# Reading the interface between a minibinder and a DUF433 protein

The starting design is a helical minibinder of 84 residues that lays its first helix across a bacterial DUF433 domain-containing protein.

Target sequence: MLTATNIGTLITCSPDVGNGRPMIAGTRTSVSRVVVLYKQGANAEEITRRISHLNLAQVYAALAYYHANRDQIENELAQAEAEYWTLAELHSFATD

Starting binder: SARRRMQFLLQFEILELAEEIGAGAPPEQAREYEEIMRELRIYGPDPEAARRILERLVELARDHPRRGELEEIIERYLAILAAQ

This is the structural model for those sequences.
């Protein structure tokens, strides 16, 4: 009889946690938090040092989830980034 | 540009960490985190407003074990805002 971690259970999407966003199971840390560090240039080991309650299995699961669901996550980030720069322009214009 | 992307990513990271901390907080404190996050989404790109909002965030999180992580990200964000 083998006992092994079901990698699919490392990521959860529950309406009760993170408003249904993909979360690392058993934590309050989102997949998006890991993805943002990854996009800043951190590798998985650097990410575990920054988010010290995560282990490598959890970080790799989040990155695998990201790569498997890239359209969804990239669209969320792109919308947030576009809104950020729209507001930056409005504030610059308003404060001059 | 790489600088503009980093500026956005740093604010996004601050919001994610604040949400994580706030979700674990007592209800009244959680509401304060939600209010600060809402203000940051709107005014975070403005250097003077961001500084004021983020000072409130650090004070709200002053006893949290992850305060140091939050402060480090905030310092990077405010530095990149000052350089623009």
């Amino acid at each position: 009889m083998l006992t092994a971690t079901n990698i699919g259970t490392l990521i959860t999407c529950s309406p009760d946690v993170g408003n249904g966003r993909p979360m690392i199971a058993g934590t309050r840390t989102s997949v998006s938090r890991v993805v943002v560090l990854y996009k800043q240039g951190a590798n998985a080991e650097e990410i575990t040092r920054r988010i010290s309650h995560l282990n490598l299995a959890q970080v790799y699961a989040a990155l695998a989830y990201y790569h498997a669901n890239r359209d969804q996550i990239e669209n969320e980030l792109a919308q947030a980034e576009a809104e950020y720069w729209t507001l930056a322009e409005l504030h610059s214009f308003a404060t001059d | 540009s790489a600088r503009r992307r980093m500026q956005f990513l740093l604010q996004f990271e601050i919001l994610e960490l604040a949400e994580e901390i706030g979700a674990g907080a007592p209800p009244e404190q959680a509401r304060e985190y939600e209010e600060i996050m809402r203000e940051l989404r709107i005014y975070g790109p403005d250097p003077e407003a961001a500084r004021r909002i983020l000072e409130r965030l650090v004070e709200l999180a002053r006893d949290h074990p992850r305060r140091g992580e939050l402060e480090e990200i905030i310092e990077r964000y405010l530095a990149i805002l000052a350089a623009q």

Along that helix, binder Phe8, Leu9 and Phe12 meet the target's helices, while a run of glutamates faces an arginine-rich region. The binder loop around Pro45 rests near target Tyr84 and His91.

Every structure and every effect on binding described here comes from computation, with no experiment behind it. Each round makes replacements in the reference, the best binder so far.

## Glutamate 13 to glutamine

Binder Glu13 forms a salt bridge with target Arg33, hydrogen-bonds to Gln40 and touches Val36 and Leu37. Can neutral glutamine stand in?

It comes out behind in the prediction. Gln13 keeps only the contact with target Val36. Since the two side chains have similar shapes, the charge probably matters.

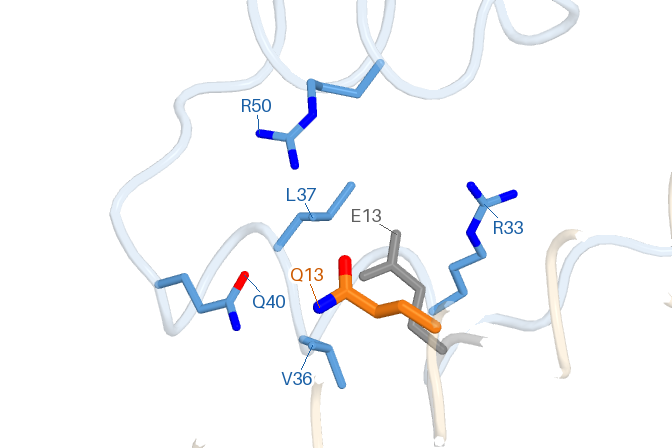
Glutamate 13 to glutamine, old side chain gray and new orange, with target Arg33, Val36, Leu37 and Gln40 in blue. Dashes in these pictures mark polar contacts in a single prediction; the discussion ignores those that don't recur across predictions.

## Arginine 41 to aspartate, arginine 76 to tyrosine

Binder Arg41 grazes target Leu87, and binder Arg76 sits near the like charge of target Arg50. What do aspartate and tyrosine do here?

The prediction puts the pair far behind. Asp41 stays peripheral, Tyr76 finds no lasting partner, and binder Leu9 loses target Lys39 and Gln40. Any relief from repulsion seems outweighed, though neither replacement can be singled out.

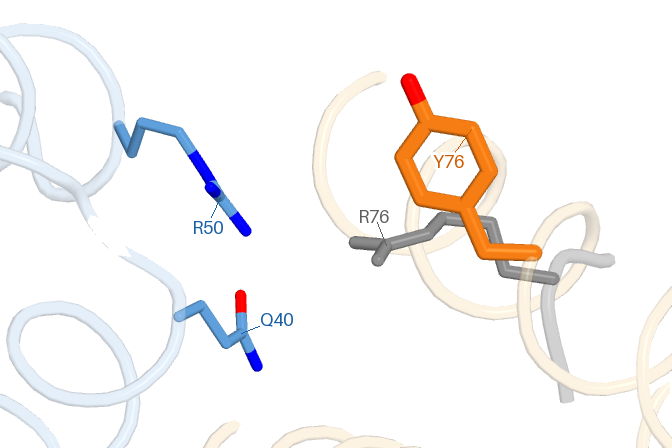
Arginine 76 to tyrosine, with target Gln40 and Arg50.

## Arginine 4 to phenylalanine, phenylalanine 8 to threonine

Binder Arg4 leans on target Trp85, while binder Phe8 covers target Ala80, Glu81 and Tyr84. What if position 4 takes the ring and position 8 becomes threonine?

This variant comes out far behind in the prediction and cannot be placed reliably on the target. Threonine may be too small to cover that patch, but the two effects are entangled.

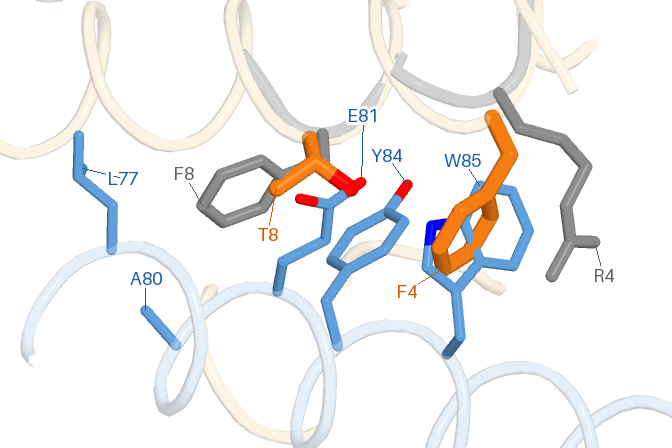
Arginine 4 to phenylalanine and phenylalanine 8 to threonine, laid onto the reference pose beside target Ala80, Tyr84 and Trp85.

## Glutamate 69 to aspartate

Glu69, on the binder's fourth helix, pairs with target Arg33. Does shortening it to aspartate matter?

The two come out about level in the prediction, so the reference stays. Asp69 merely brushes target Arg50, suggesting that the salt bridge is dispensable.

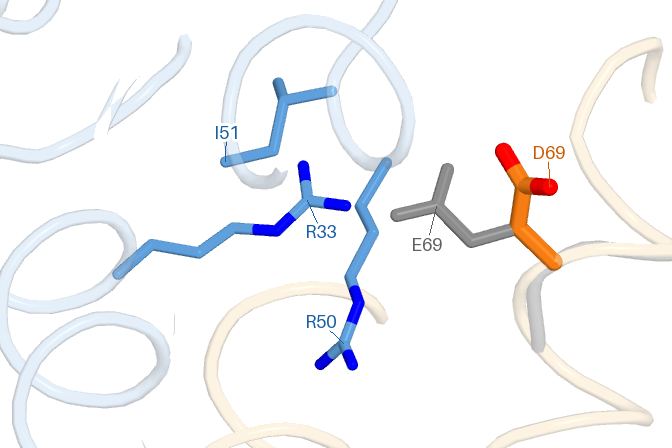
Glutamate 69 to aspartate, near target Arg33, Arg50 and Ile51.

## Glutamate 20 to isoleucine, tyrosine 77 to phenylalanine

Binder Glu20 touches target Arg28 and hydrogen-bonds to Thr29, while binder Tyr77 hydrogen-bonds to target Tyr84. How do nonpolar isoleucine and phenylalanine fare?

Together they fall far behind in the prediction. Ile20 still touches target Arg28, Phe77 hardly reaches Tyr84, and binder Ile42 and Tyr43 lose target His91. Either missing side-chain hydrogen bond could contribute.

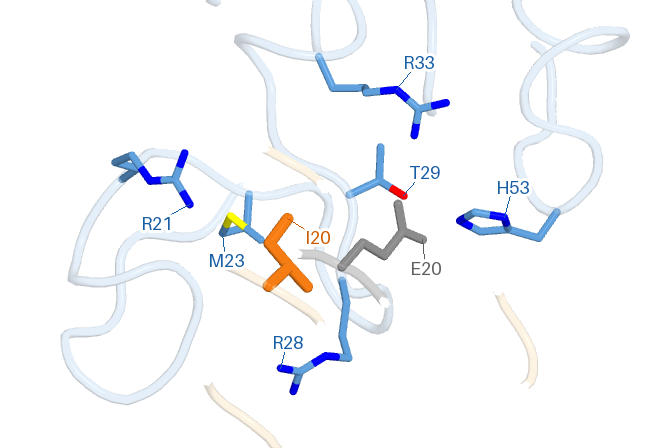
Glutamate 20 to isoleucine, with target Arg28, Thr29 and Arg33.

## Phenylalanine 8 to lysine

Can lysine take over from binder Phe8 against target Ala80, Glu81 and Tyr84?

In the prediction it comes out far behind, with no dependable pose. Despite the nearby glutamate, this patch seems to need a broad nonpolar surface, which threonine also lacks.

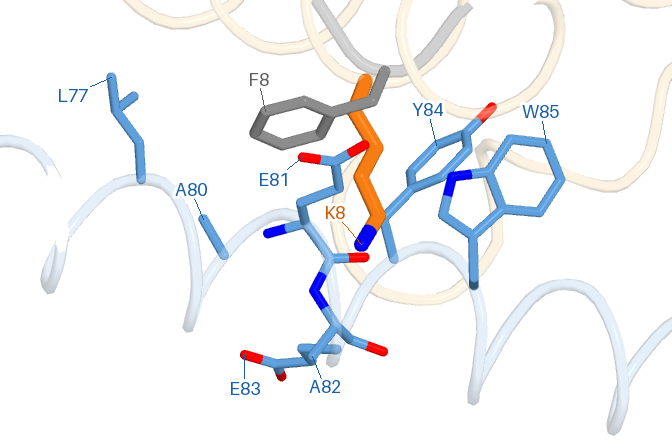
Phenylalanine 8 to lysine, laid onto the reference pose beside target Ala80, Glu81 and Tyr84.

## Glutamate 20 to leucine, arginine 76 to isoleucine

Binder Glu20 meets target Arg28 and Thr29, and binder Arg76 neighbors target Arg50. What happens with leucine and isoleucine instead?

The variant lands far behind in the prediction. Leu20 touches target His53, Ile76 has no stable contact, and binder Met6 and Leu9 lose target Gln40. The first helix appears to shift, perhaps for want of its polar anchor at position 20.

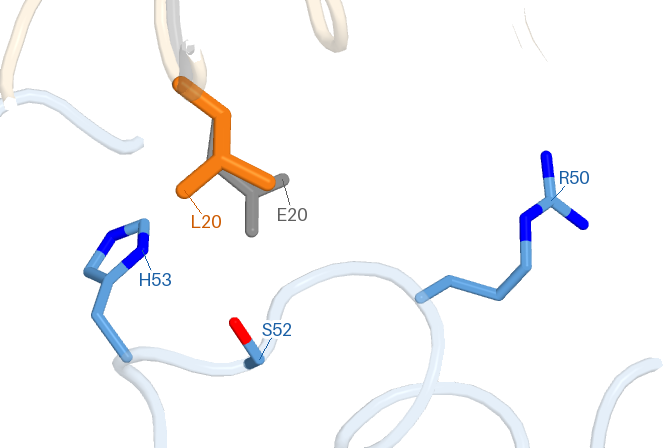
Glutamate 20 to leucine, with the old binder laid onto the new pose near target Arg50, Ser52 and His53.

## Arginine 4 to histidine

Binder Arg4 lies against target Trp85. What changes with histidine?

The prediction is roughly a tie. His4 rests on the same tryptophan, so either flat group apparently serves. That tolerance points toward position 8 in the earlier paired loss.

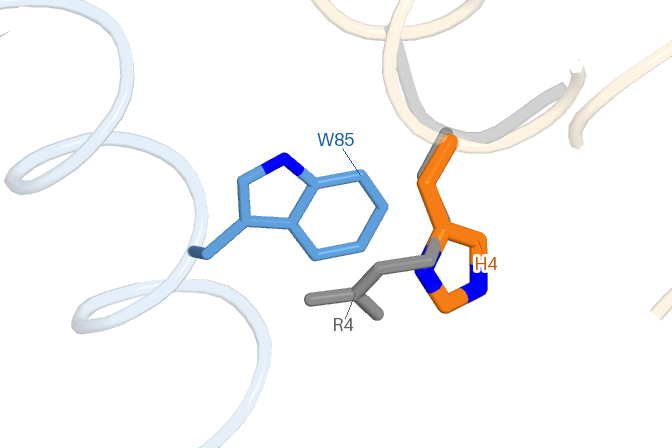
Arginine 4 to histidine, beside target Trp85.

## Alanine 23 to glutamine

Binder Ala23, late in the first helix, only skims target Arg28. Does glutamine's longer reach make a difference?

It comes out about even in the prediction. Gln23 just grazes target Gly18 and Arg28, probably adding little at this edge.

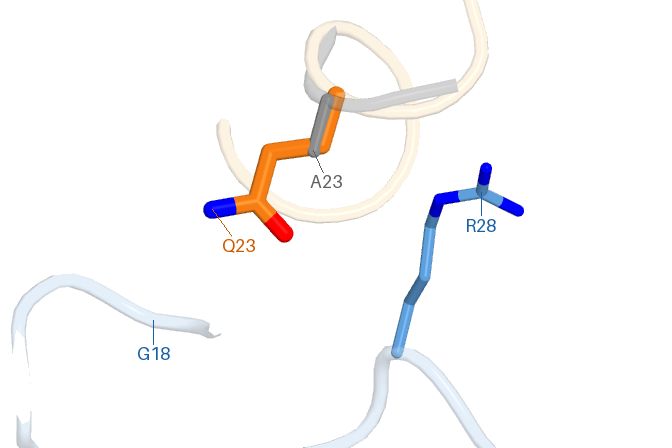
Alanine 23 to glutamine, with target Gly18 and Arg28.

## Glutamate 16 to glutamine, glutamate 19 to arginine

Both binder glutamates form salt bridges with target Arg21, and Glu16 also contacts target Ser30 and Arg33. What follows from neutralizing one and reversing the other?

The prediction leaves the pair about level with the reference. Gln16 hydrogen-bonds to target Arg21 and Ser30, and Arg19 lies against Arg21 despite their like charges. These contacts may offset the lost bridges.

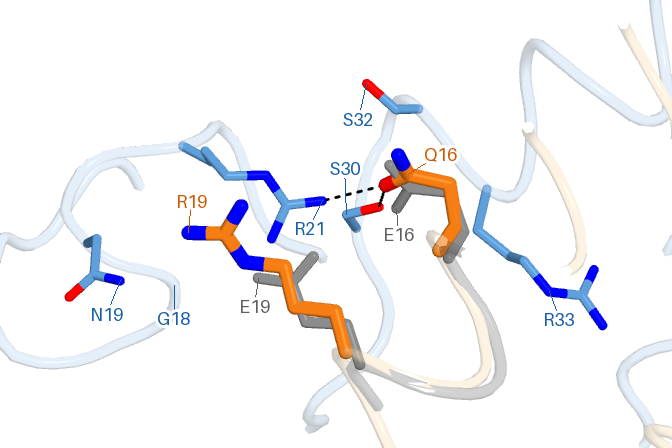
Glutamate 16 to glutamine and glutamate 19 to arginine, around target Arg21, Ser30 and Arg33.

## Glutamate 16 to glutamine, glutamate 20 to alanine

Binder Glu16 engages target Arg21, Ser30 and Arg33, while binder Glu20 holds target Arg28 and Thr29. What if glutamine at 16 comes with alanine at 20?

This pair comes out behind in the prediction. Gln16 keeps only target Arg33, and Ala20 makes no consistent contact. Because Gln16 is tolerated in the previous round, losing Glu20 is the likelier cause.

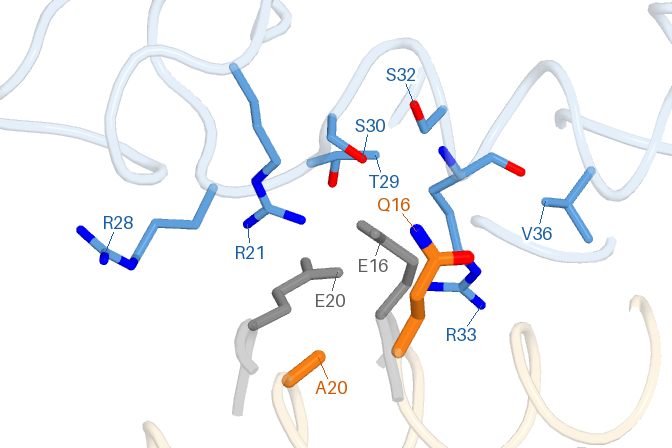
Glutamate 16 to glutamine and glutamate 20 to alanine, with target Arg21, Arg28, Thr29 and Arg33.

## Arginine 41 to isoleucine, arginine 76 to alanine

Binder Arg41 scarcely reaches target Leu87, and binder Arg76 lies close to target Arg50. How do isoleucine and alanine compare?

They finish behind in the prediction. Ile41 remains marginal and Ala76 has no regular partner, so the contacts do not explain the loss.

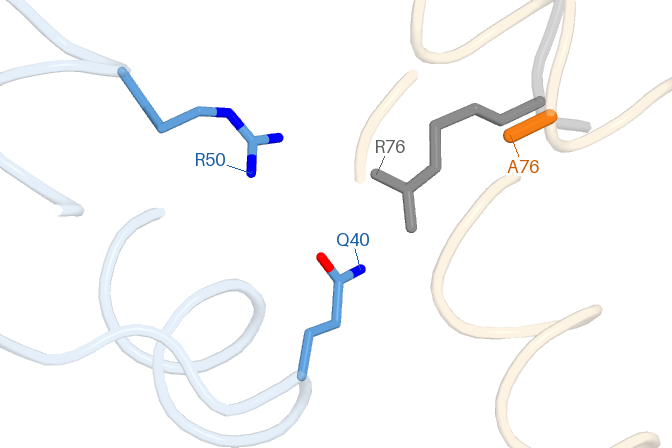
Arginine 76 to alanine, near target Gln40 and Arg50.

## Proline 45 to glutamate

Binder Pro45 nestles among target Tyr84, Leu87, Ala88 and His91. Can glutamate fill this loop position?

The prediction places it far behind. Glu45 hydrogen-bonds to target Tyr84 and touches Ala88, but loses Leu87 and His91. Proline's compact ring probably both fits this surface and steadies the loop.

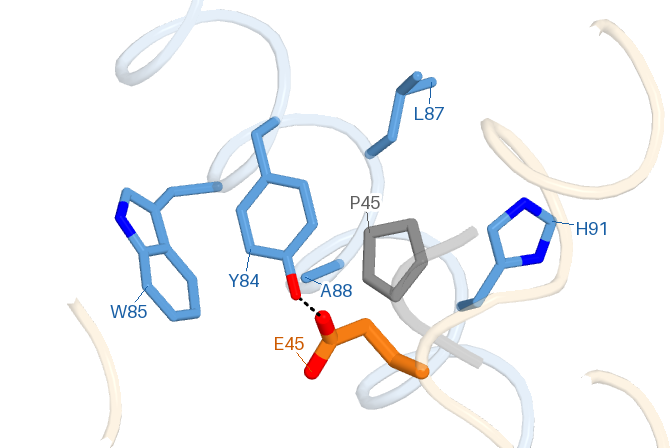
Proline 45 to glutamate, among target Tyr84, Leu87, Ala88 and His91.

## Glutamine 11 to histidine, alanine 23 to glycine

Binder Gln11 rests on target Tyr84, and binder Ala23 brushes target Arg28. What do histidine and glycine bring?

The pair comes out ahead in the prediction and becomes the reference. His11 and Gly23 keep much the same contacts. Histidine's ring may suit the tyrosine, or glycine may let the helix end adjust, but the credit cannot be divided.

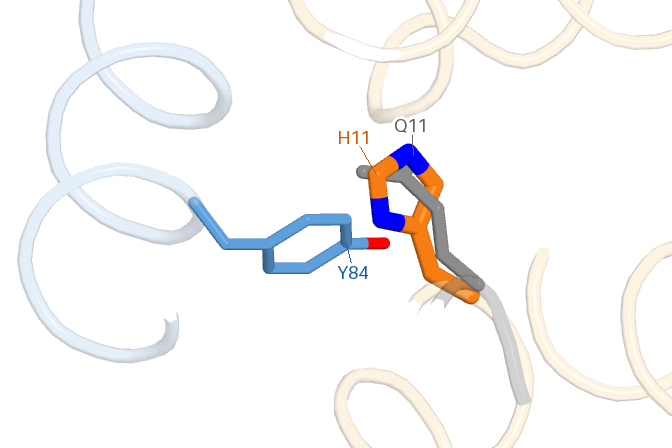
Glutamine 11 to histidine, beside target Tyr84.

## Arginine 66 to glutamine

Arg66, in a binder loop, sits near the positive charge of target Arg33. What does neutral glutamine change?

It comes out ahead in the prediction, joining His11 and Gly23 in the reference. Gln66 hydrogen-bonds to target Arg33, which binder Leu17 now touches too. Binder Glu13 and Glu69 trade their salt bridges with Arg33 for target Arg50. Turning a repulsion into a hydrogen bond plausibly explains the gain.

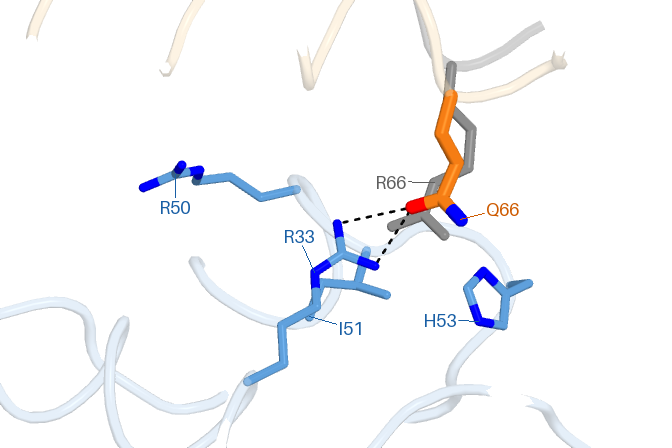
Arginine 66 to glutamine, with target Arg33 and Arg50.

## Methionine 6 to leucine, glutamate 69 to aspartate

Binder Met6 touches target Gln40, and binder Glu69 now pairs with target Arg50. How do the shorter leucine and aspartate do?

The prediction shows little change, and neither is kept. Leu6 preserves its contact, while Asp69 hardly reaches target Arg33 or Arg50. Again the bridge from position 69 looks optional.

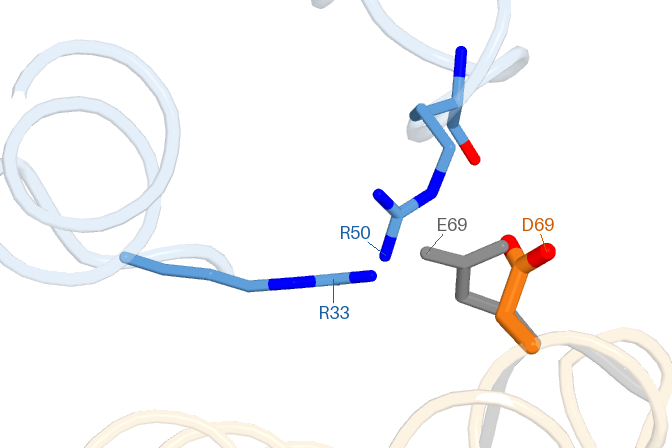
Glutamate 69 to aspartate, with target Arg33 and Arg50.

## Glutamate 13 to tryptophan

Binder Glu13 touches target Val36 and Leu37, hydrogen-bonds to Gln40 and pairs with Arg50. Does tryptophan suit this mixed site?

It ends up far behind in the prediction. Trp13 touches target Val36, Leu37 and Gln40 without the polar bonds, and binder Leu9 and Phe12 lose contacts. Glutamine causes similar losses, so the missing charge is a likely cause, perhaps compounded by bulk.

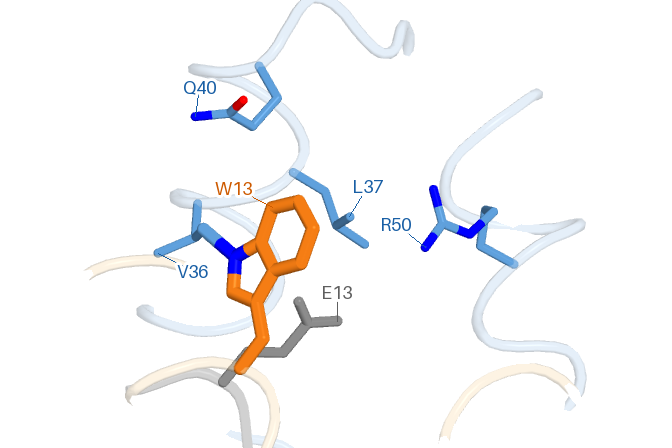
Glutamate 13 to tryptophan, among target Val36, Leu37, Gln40 and Arg50.

## Glutamate 69 to tryptophan

Binder Glu69 lies along target Arg50 and pairs with its charge. What happens with tryptophan there?

The replacement comes out far behind in the prediction. Trp69 still touches target Arg50, but binder Leu9 loses target Lys39 and Gln40, and binder Glu13 loses target Val36. Since aspartate is tolerated, added bulk or lost charge may unsettle the first helix.

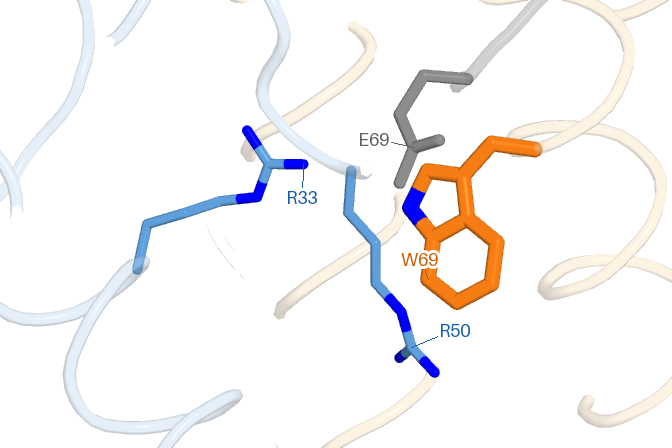
Glutamate 69 to tryptophan, near target Arg33 and Arg50.

## The resulting design

The best design carries glutamine 11 to histidine, alanine 23 to glycine and arginine 66 to glutamine. It comes out ahead of the start in predicted binding. Its interface is confidently modelled and includes a hydrogen bond from the backbone of binder Gly23 to target Arg28.

Its sequence: SARRRMQFLLHFEILELAEEIGGGAPPEQAREYEEIMRELRIYGPDPEAARRILERLVELARDHPQRGELEEIIERYLAILAAQ

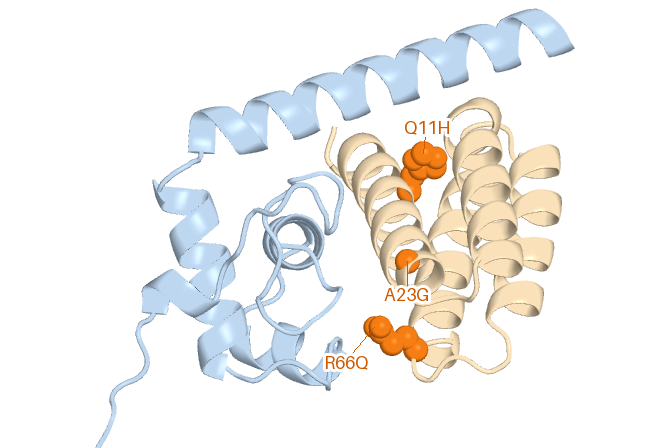
The whole complex, target pale blue and binder pale orange, with side chains that differ from the start as orange spheres.

## What this target wants from a binder

Against the target helix bearing Ala80, Tyr84 and His91, the predictions favor close-fitting rings: binder Phe8 and Pro45, where charged replacements fare poorly. Binder Leu9 and Phe12 extend the nonpolar contact, though neither is varied. His11 and Gly23 are favored as a pair.

Toward the target's arginines, the predictions favor glutamate at binder position 13, probably glutamate at 20, and neutral, hydrogen-bonding glutamine over arginine at 66. Position 69 accepts either acidic residue, and positions 4, 6, 16 and 19 show some latitude.

They disfavor tryptophan at binder positions 13 and 69. Keeping binder Arg41, Arg76 and Tyr77 also looks prudent, although that evidence comes only from paired replacements.